Redesigning a nanobody against NADH-quinone reductase subunit F

The target was the FAD-binding FR-type domain of Na(+)-translocating NADH-quinone reductase subunit F, from Klebsiella pneumoniae subsp. pneumoniae. The site spanned strands and loops with accessible backbone groups, beside a helical patch of phenylalanines.

Target sequence: VKKWECEVISNDNKATFIKELKLRIPEGEVVPFRAGGYIQIECPPHKVAYADFDVPDEYRSDWDKFNLFRYVSEVKEPTLRAYSMANYPEEKGIIMLNVRIATPPPKVPDAPPGIMSSYIWSLKPGDKVTISGPFGEFFAK

Starting nanobody: QVQLVESGGGLVQPGGSLRLSCVASGFTFDSYDNLQVGWFRQAPGKEREGLSLIRINSGGTTSYSDSVKGRFTISRDNAKNTVYLQMNSLKPEDTAVYYCVARIPEGTELKDYWGQGTQVTVSS

Modelled complex:
Amino acid sequence: VKKWECEVISNDNKATFIKELKLRIPEGEVVPFRAGGYIQIECPPHKVAYADFDVPDEYRSDWDKFNLFRYVSEVKEPTLRAYSMANYPEEKGIIMLNVRIATPPPKVPDAPPGIMSSYIWSLKPGDKVTISGPFGEFFAK
Amino acid sequence: QVQLVESGGGLVQPGGSLRLSCVASGFTFDSYDNLQVGWFRQAPGKEREGLSLIRINSGGTTSYSDSVKGRFTISRDNAKNTVYLQMNSLKPEDTAVYYCVARIPEGTELKDYWGQGTQVTVSS
Repeated sequence: VKKWECEVISNDNKATFIKELKLRIPEGEVVPFRAGGYIQIECPPHKVAYADFDVPDEYRSDWDKFNLFRYVSEVKEPTLRAYSMANYPEEKGIIMLNVRIATPPPKVPDAPPGIMSSYIWSLKPGDKVTISGPFGEFFAK
Repeated sequence: QVQLVESGGGLVQPGGSLRLSCVASGFTFDSYDNLQVGWFRQAPGKEREGLSLIRINSGGTTSYSDSVKGRFTISRDNAKNTVYLQMNSLKPEDTAVYYCVARIPEGTELKDYWGQGTQVTVSS
């Protein structure tokens, strides 16, 4: 399993609770994923305050309504999570992911927010992200 | 518990059409941001073949194998927790058992959940 340190190109909202993360693969490298495959994202220990998220004004009313900016995600161990690619393999040099923020369920409001989604939502252009893979095939060759 | 149930198979003449449905239970499509649902088929004596994939909550983007591209269309109805496969211009080589598959993120992996399959037979 190979790892790559990718650079965040953009991390913009596609919907109120979904960001589209676009990553640049290091120059000269190829991540040979196929449609339906997935990668793993690695996050280091981190502390992320939801109040610091870049949430565009057009989406903020629902965040305020549900008091979502109150959350803090503190993670003391490295973590891996699987994400499927949102882009096609023919789009060379980039990886795109759609990531929904995983807030605590209404019935368990004291549960911690999702580890990896919180980390991803904190990422800004120029940040570095470690991915590994690719994994999983859907289509036969 | 996750279950997928296919329907809509049957006997059809060459050149005909069928619409397959895959109804999911035990989860809702809105529960996952990485949910992928797709269709496989397996003809007697052949390896299973991935046909089409839809990324439910990633803008609904679709992918197709070359063998069905242009003839088959995958779609979804999130309110009904259902994915469809519209199959047009059917050929005898499309005869197979068709399976619905959901790829659900579970930690470091996407885990595949399979339906029981529905038979499609294309013959005169």

All structures were computed, and each change's effect was inferred from the predicted interface rather than measured. Numbering runs sequentially along each chain, with no antibody scheme.

Initially, the binder's first binding loop, CDR1, met target A82, Y83, S84 and R100. CDR2 and the framework covered target F138 and F139, while CDR3 reached target Y38, Q40, L80 and F138. Each round made swaps in the incumbent, the best binder so far, and only improvements were carried forward.

Round 1 tried R55F+G60D+T108S, which pushed predicted binding downward. Binder T108 had rested against target L80, with a backbone hydrogen bond to target Q40, while the other positions made little contact. The variant could not be placed reliably, leaving the cause unclear.

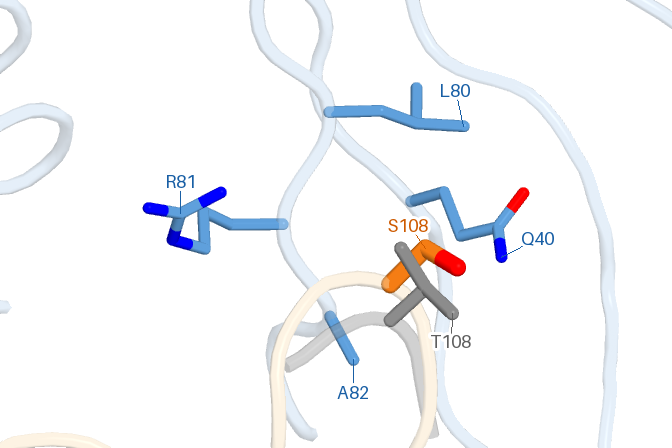
T108S beside target Q40, L80, R81 and A82, with the old side chain gray, the new one orange and target residues blue. Throughout, dashed lines are the polar contacts of just the one model drawn; the discussion ignores those that don't recur across predictions.

Following R55Q+T108S in round 2, predicted affinity decreased relative to the incumbent. Binder Q55 gained a hydrogen bond to the target M85 backbone, and S108 preserved threonine's contacts. However, binder D33 and R103 lost bonds to the backbones of target R100 and E137, which may have outweighed the gain.

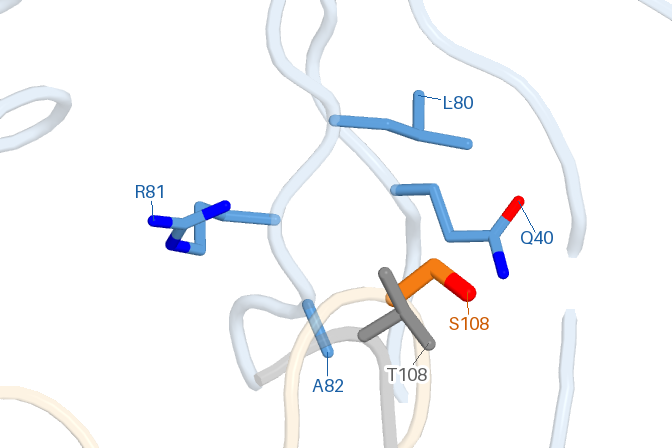
T108S with target Q40, L80, R81 and A82.

In round 3, the computed affinity of the Q36R+T108S variant came out far behind. Binder Q36 had fitted against target G36 and hydrogen-bonded to target S84. A longer, charged arginine may suit that spot poorly, though no dependable pose emerged to confirm it.

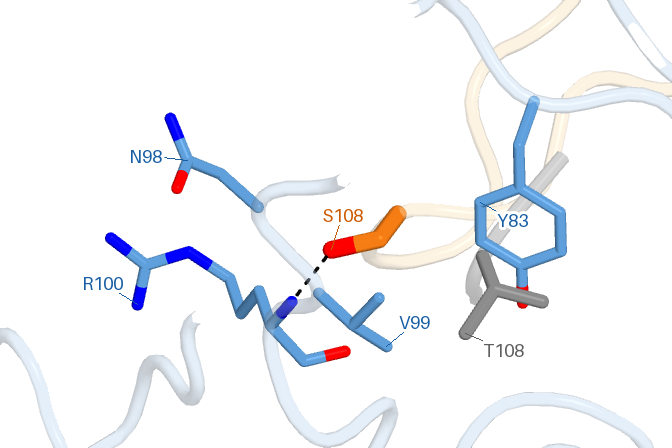
T108S, with the old binder laid onto the new pose, near target Y83, N98, V99 and R100.

Round 4's D33V+Q36Y basically moved predicted binding nowhere. Valine traded a hydrogen bond to the target R100 backbone for packing against target I18 and N98. Tyrosine kept glutamine's packing and bonded to the target M85 backbone instead of S84. The exchanges may have cancelled out.

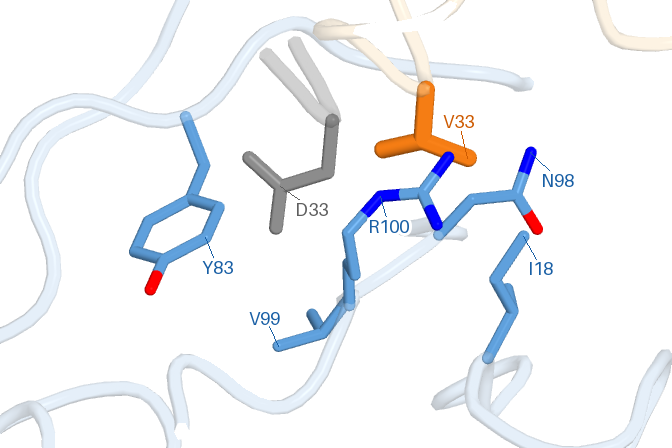
D33V with target I18, Y83, N98, V99 and R100.

After S58G+T108S in round 5, modelled affinity was maintained. Glycine still hydrogen-bonded to target N98, using its backbone, and serine retained the contacts with target Q40 and L80. Neither trimmed side chain seemed essential here.

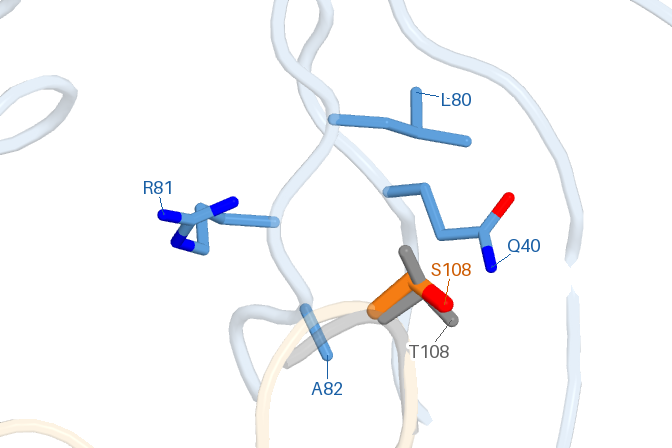
T108S among target Q40, L80, R81 and A82.

Round 6's D33M+R103N variant came out behind the incumbent in predicted affinity. Methionine lay against target I18 and N98 but gave up the bond to R100. Binder R103 had bonded to the backbones of target G36 and E137 and leaned on F138, whereas asparagine only grazed that ring, probably for lack of reach.

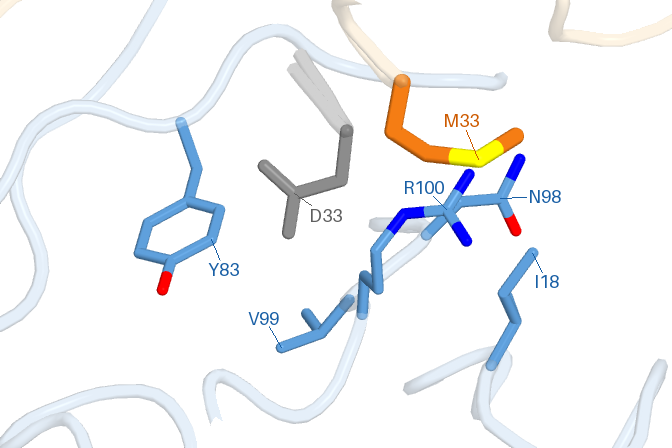
D33M with target I18, Y83, N98, V99 and R100.

In round 7, R55Q+E109R left expected binding basically unchanged. Glutamine hydrogen-bonded to target S84 and the M85 backbone, but binder R103 lost its bond to target E137, perhaps offsetting that. Binder position 109 only brushed the target with either charge.

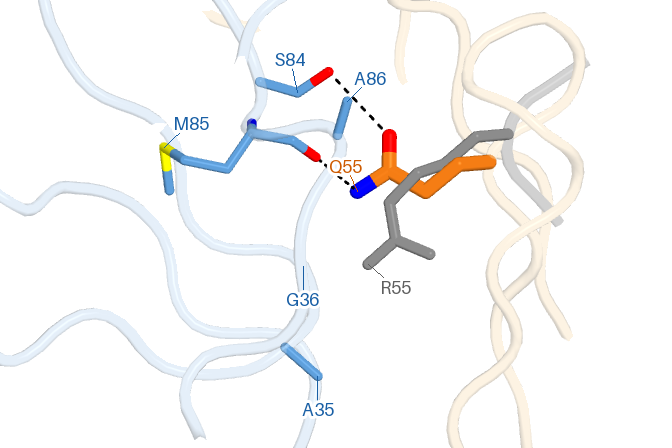
R55Q with target A35, G36, S84, M85 and A86.

Following T61V+E109R+L110P in round 8, computed affinity decreased sharply, and no trustworthy pose remained. Binder L110 had rested on target Y38, while the other positions were peripheral. Proline could remove that packing and distort CDR3, although it was not tested alone.

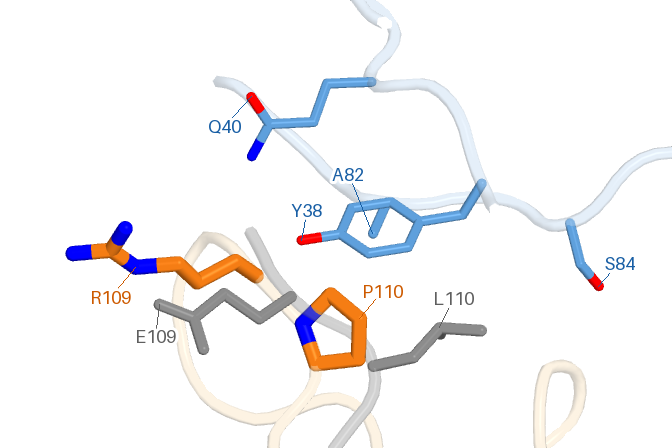
L110P and E109R with target Y38, Q40, A82 and S84.

In round 9, the predicted affinity of D33S+G60D+T61V came out ahead, making it the incumbent. The small serine nestled among target I18, N98 and R100, hydrogen-bonding to the N98 and R100 backbones. Valine added nonpolar contact with target Y88, while binder D60 found no stable partner. A closer fit at binder positions 33 and 61 plausibly helped.

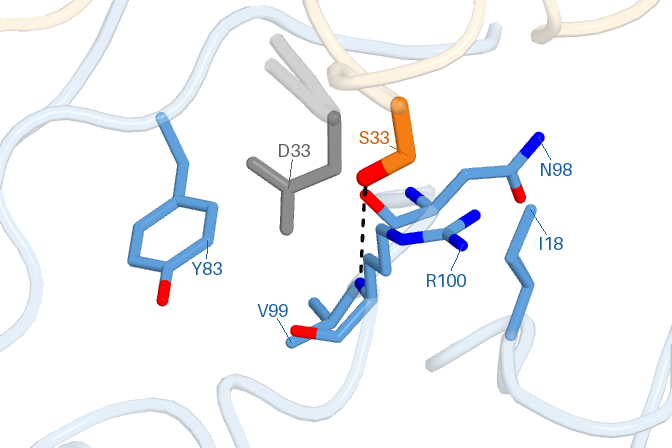
D33S with target I18, Y83, N98, V99 and R100.

Round 10's D30Q+T62V+T108E pushed modelled binding far downward. Binder D30 and T62 had only skimmed the surface, but T108 had sat against target L80. A charged glutamate might be unwelcome beside that leucine, though the variant's placement was too uncertain to tell.

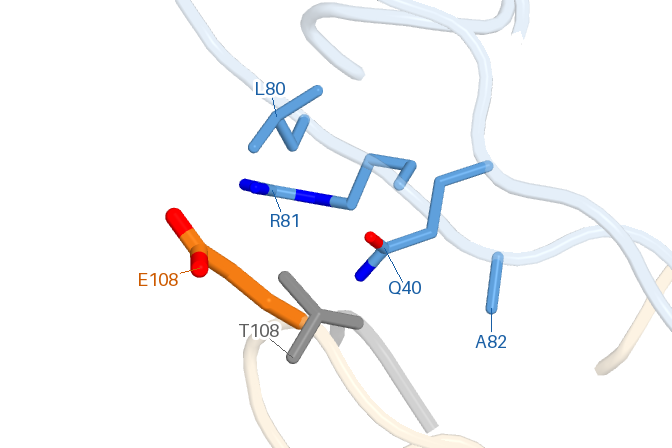
T108E with target Q40, L80, R81 and A82.

After S33L+N34L+T62I in round 11, predicted affinity fell steeply, with no reliable pose. Binder S33 had bonded to the target backbone, and the backbone of binder N34 to target S84. Adjacent leucines may have crowded this polar stretch.

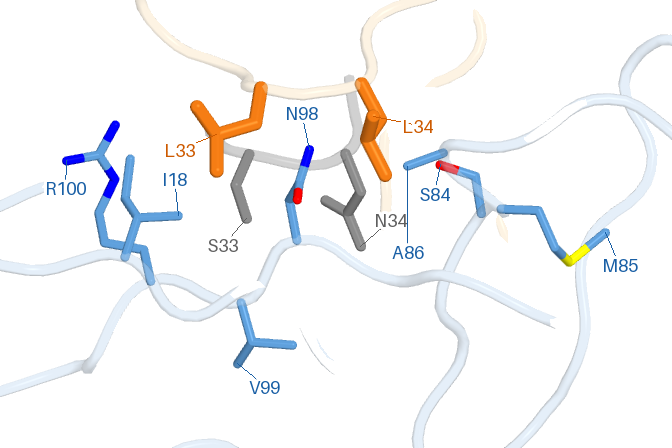
S33L and N34L with target I18, S84, M85, A86, N98, V99 and R100.

Round 12's R55L+D112T variant came out ahead in computed affinity and became the incumbent. Binder R55 had by then been hydrogen-bonding to the backbones of target M85 and A86. Leucine simply packed against A86, and binder Q36 gained a bond to target S84. Avoiding a partly buried charge may have helped. Binder position 112 made no lasting contact either way, but an indirect contribution remained possible.

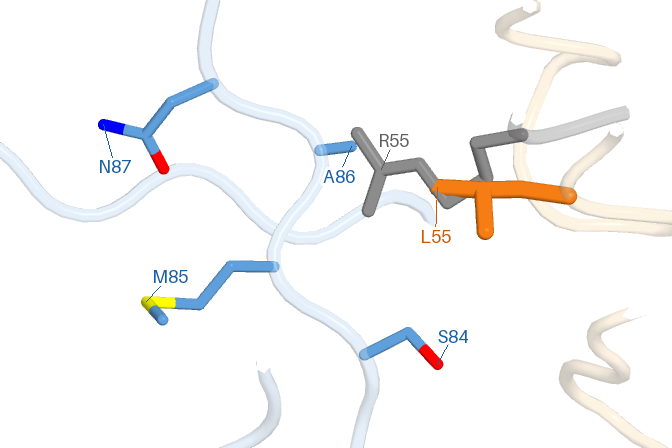
R55L with target S84, M85, A86 and N87.

In round 13, D30E+E109L basically took predicted binding nowhere. The longer glutamate settled against target R100, while leucine only grazed target Y38, Q40 and A82, apparently burying too little surface to matter.

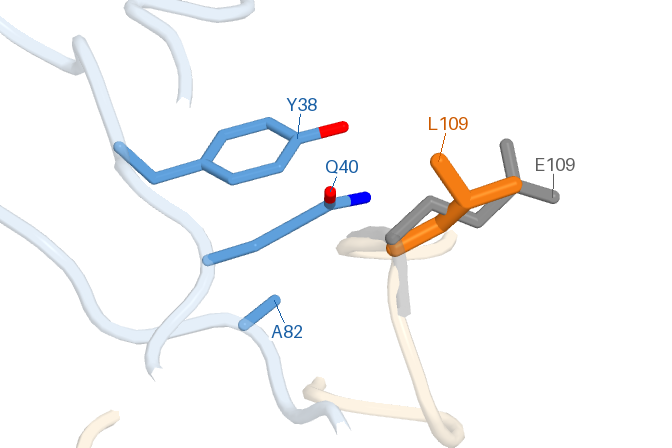
E109L with target Y38, Q40 and A82.

Following S33D+T108S in round 14, expected affinity decreased slightly. Aspartate kept contact with target R100 and added a hydrogen bond to target Y83, while binder S108 retained threonine's partners. These contacts did not explain the dip.

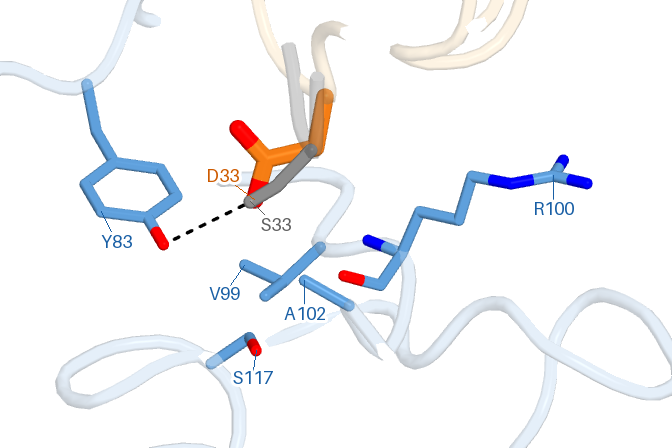
S33D with target Y83, V99, R100, A102 and S117.

In round 15, the modelled affinity of S33Y+R103T came out far behind. Binder S33 had lain against target R100, and binder R103 against target F138. Added bulk at the former or lost reach at the latter could be responsible, but there was no credible pose to inspect.

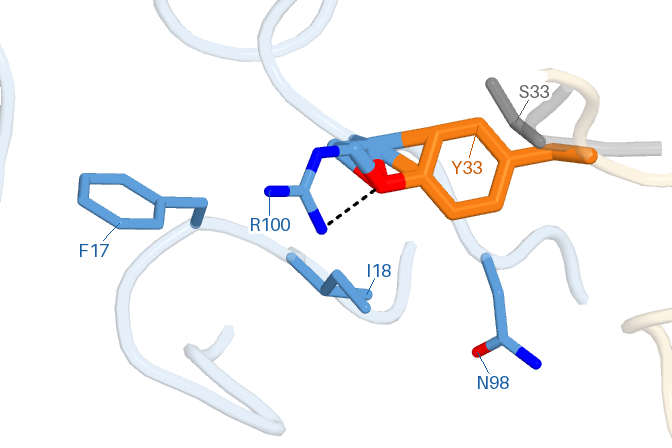
S33Y, with the old binder laid onto the new pose, near target F17, I18, N98 and R100.

Round 16's D30E+N57P pushed predicted binding upward, and both swaps were kept. The backbone of binder E30 hydrogen-bonded to target R100, while proline had no consistent target contact. Nearby, binder D60 formed a salt bridge with target K14, and binder V61 met target A86. Proline may have shaped CDR2 favorably, though its effect was not isolated.

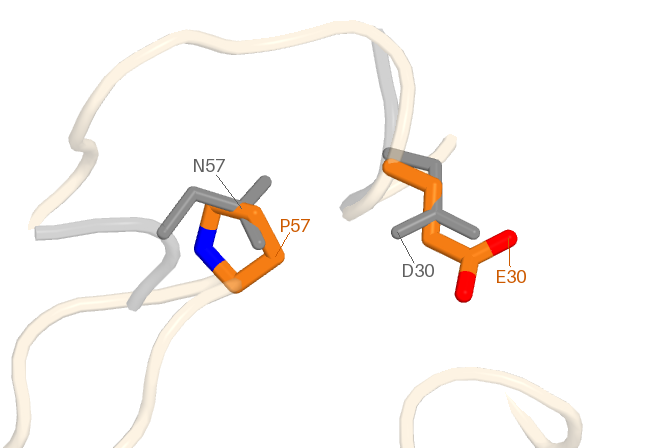
D30E and N57P, with the old binder laid onto the new pose and no target residue close enough to draw.

After E30S+S33D in round 17, computed affinity decreased greatly against the incumbent. Both positions kept their hydrogen bonds to target R100, so local contacts explained little. Farther away, the salt bridge to target K14 vanished and binder L53 shifted from target A35 and F138 to F139, suggesting a less favorable overall seating.

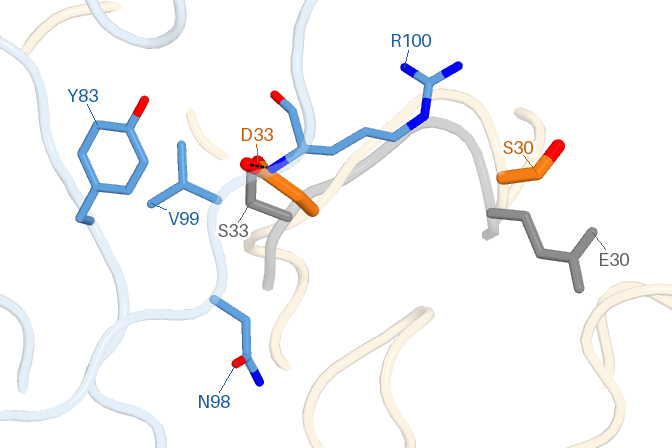
S33D and E30S with target Y83, N98, V99 and R100.

In round 18, the predicted affinity of Q36G+D60G+E109R came out far behind. The glycines erased binder Q36's hydrogen bonds to target G36 and S84 and binder D60's salt bridge to target K14, while binder position 109 stayed marginal. Losing those polar anchors was the likeliest cause, though their shares could not be separated.

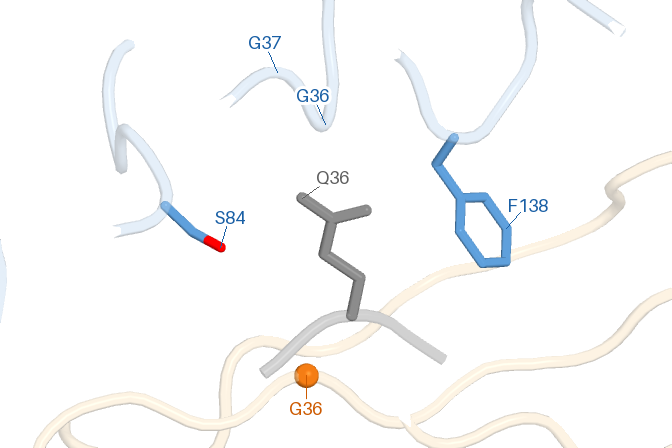
Binder Q36G with target G36, G37, S84 and F138.

The best design came from round 16, with predicted binding far better than at the start. It carried D30E+D33S+R55L+N57P+G60D+T61V+D112T.

Final nanobody: QVQLVESGGGLVQPGGSLRLSCVASGFTFESYSNLQVGWFRQAPGKEREGLSLILIPSGDVTSYSDSVKGRFTISRDNAKNTVYLQMNSLKPEDTAVYYCVARIPEGTELKTYWGQGTQVTVSS

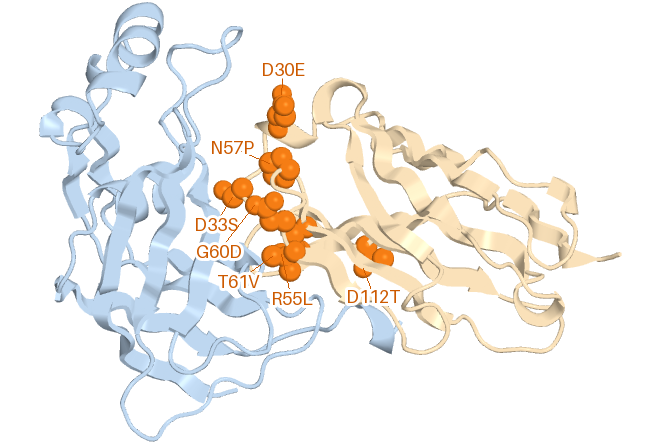
The final complex, with the target pale blue, the binder pale orange and side chains that differ from the start as orange spheres.

Overall, the predictions favored a binder that paired backbone hydrogen bonds with cover for the target's aromatic residues. In CDR1, that meant a small, neutral S33 against the target R100 backbone, N34 bonding through its backbone to target S84, and Q36 bridging target G36 and S84, although tyrosine also appeared tolerable there. In CDR2, they favored nonpolar L55 and V61 against target A86, proline at 57, and an acidic D60 facing target K14.

The favored design also kept binder F40, L53, V101 and the long R103 around target F138, with binder S63 on target F139. Binder G107, T108 and L110 held CDR3 against target A82, Q40, L80 and Y38.

Because swaps came in groups, the warnings are tentative. In the binder, the predictions argued against aspartate or bulky residues at 33, leucine at 34, arginine or glycine at 36, losing the charge at 60, shortening 103, glutamate at 108 and proline at 110.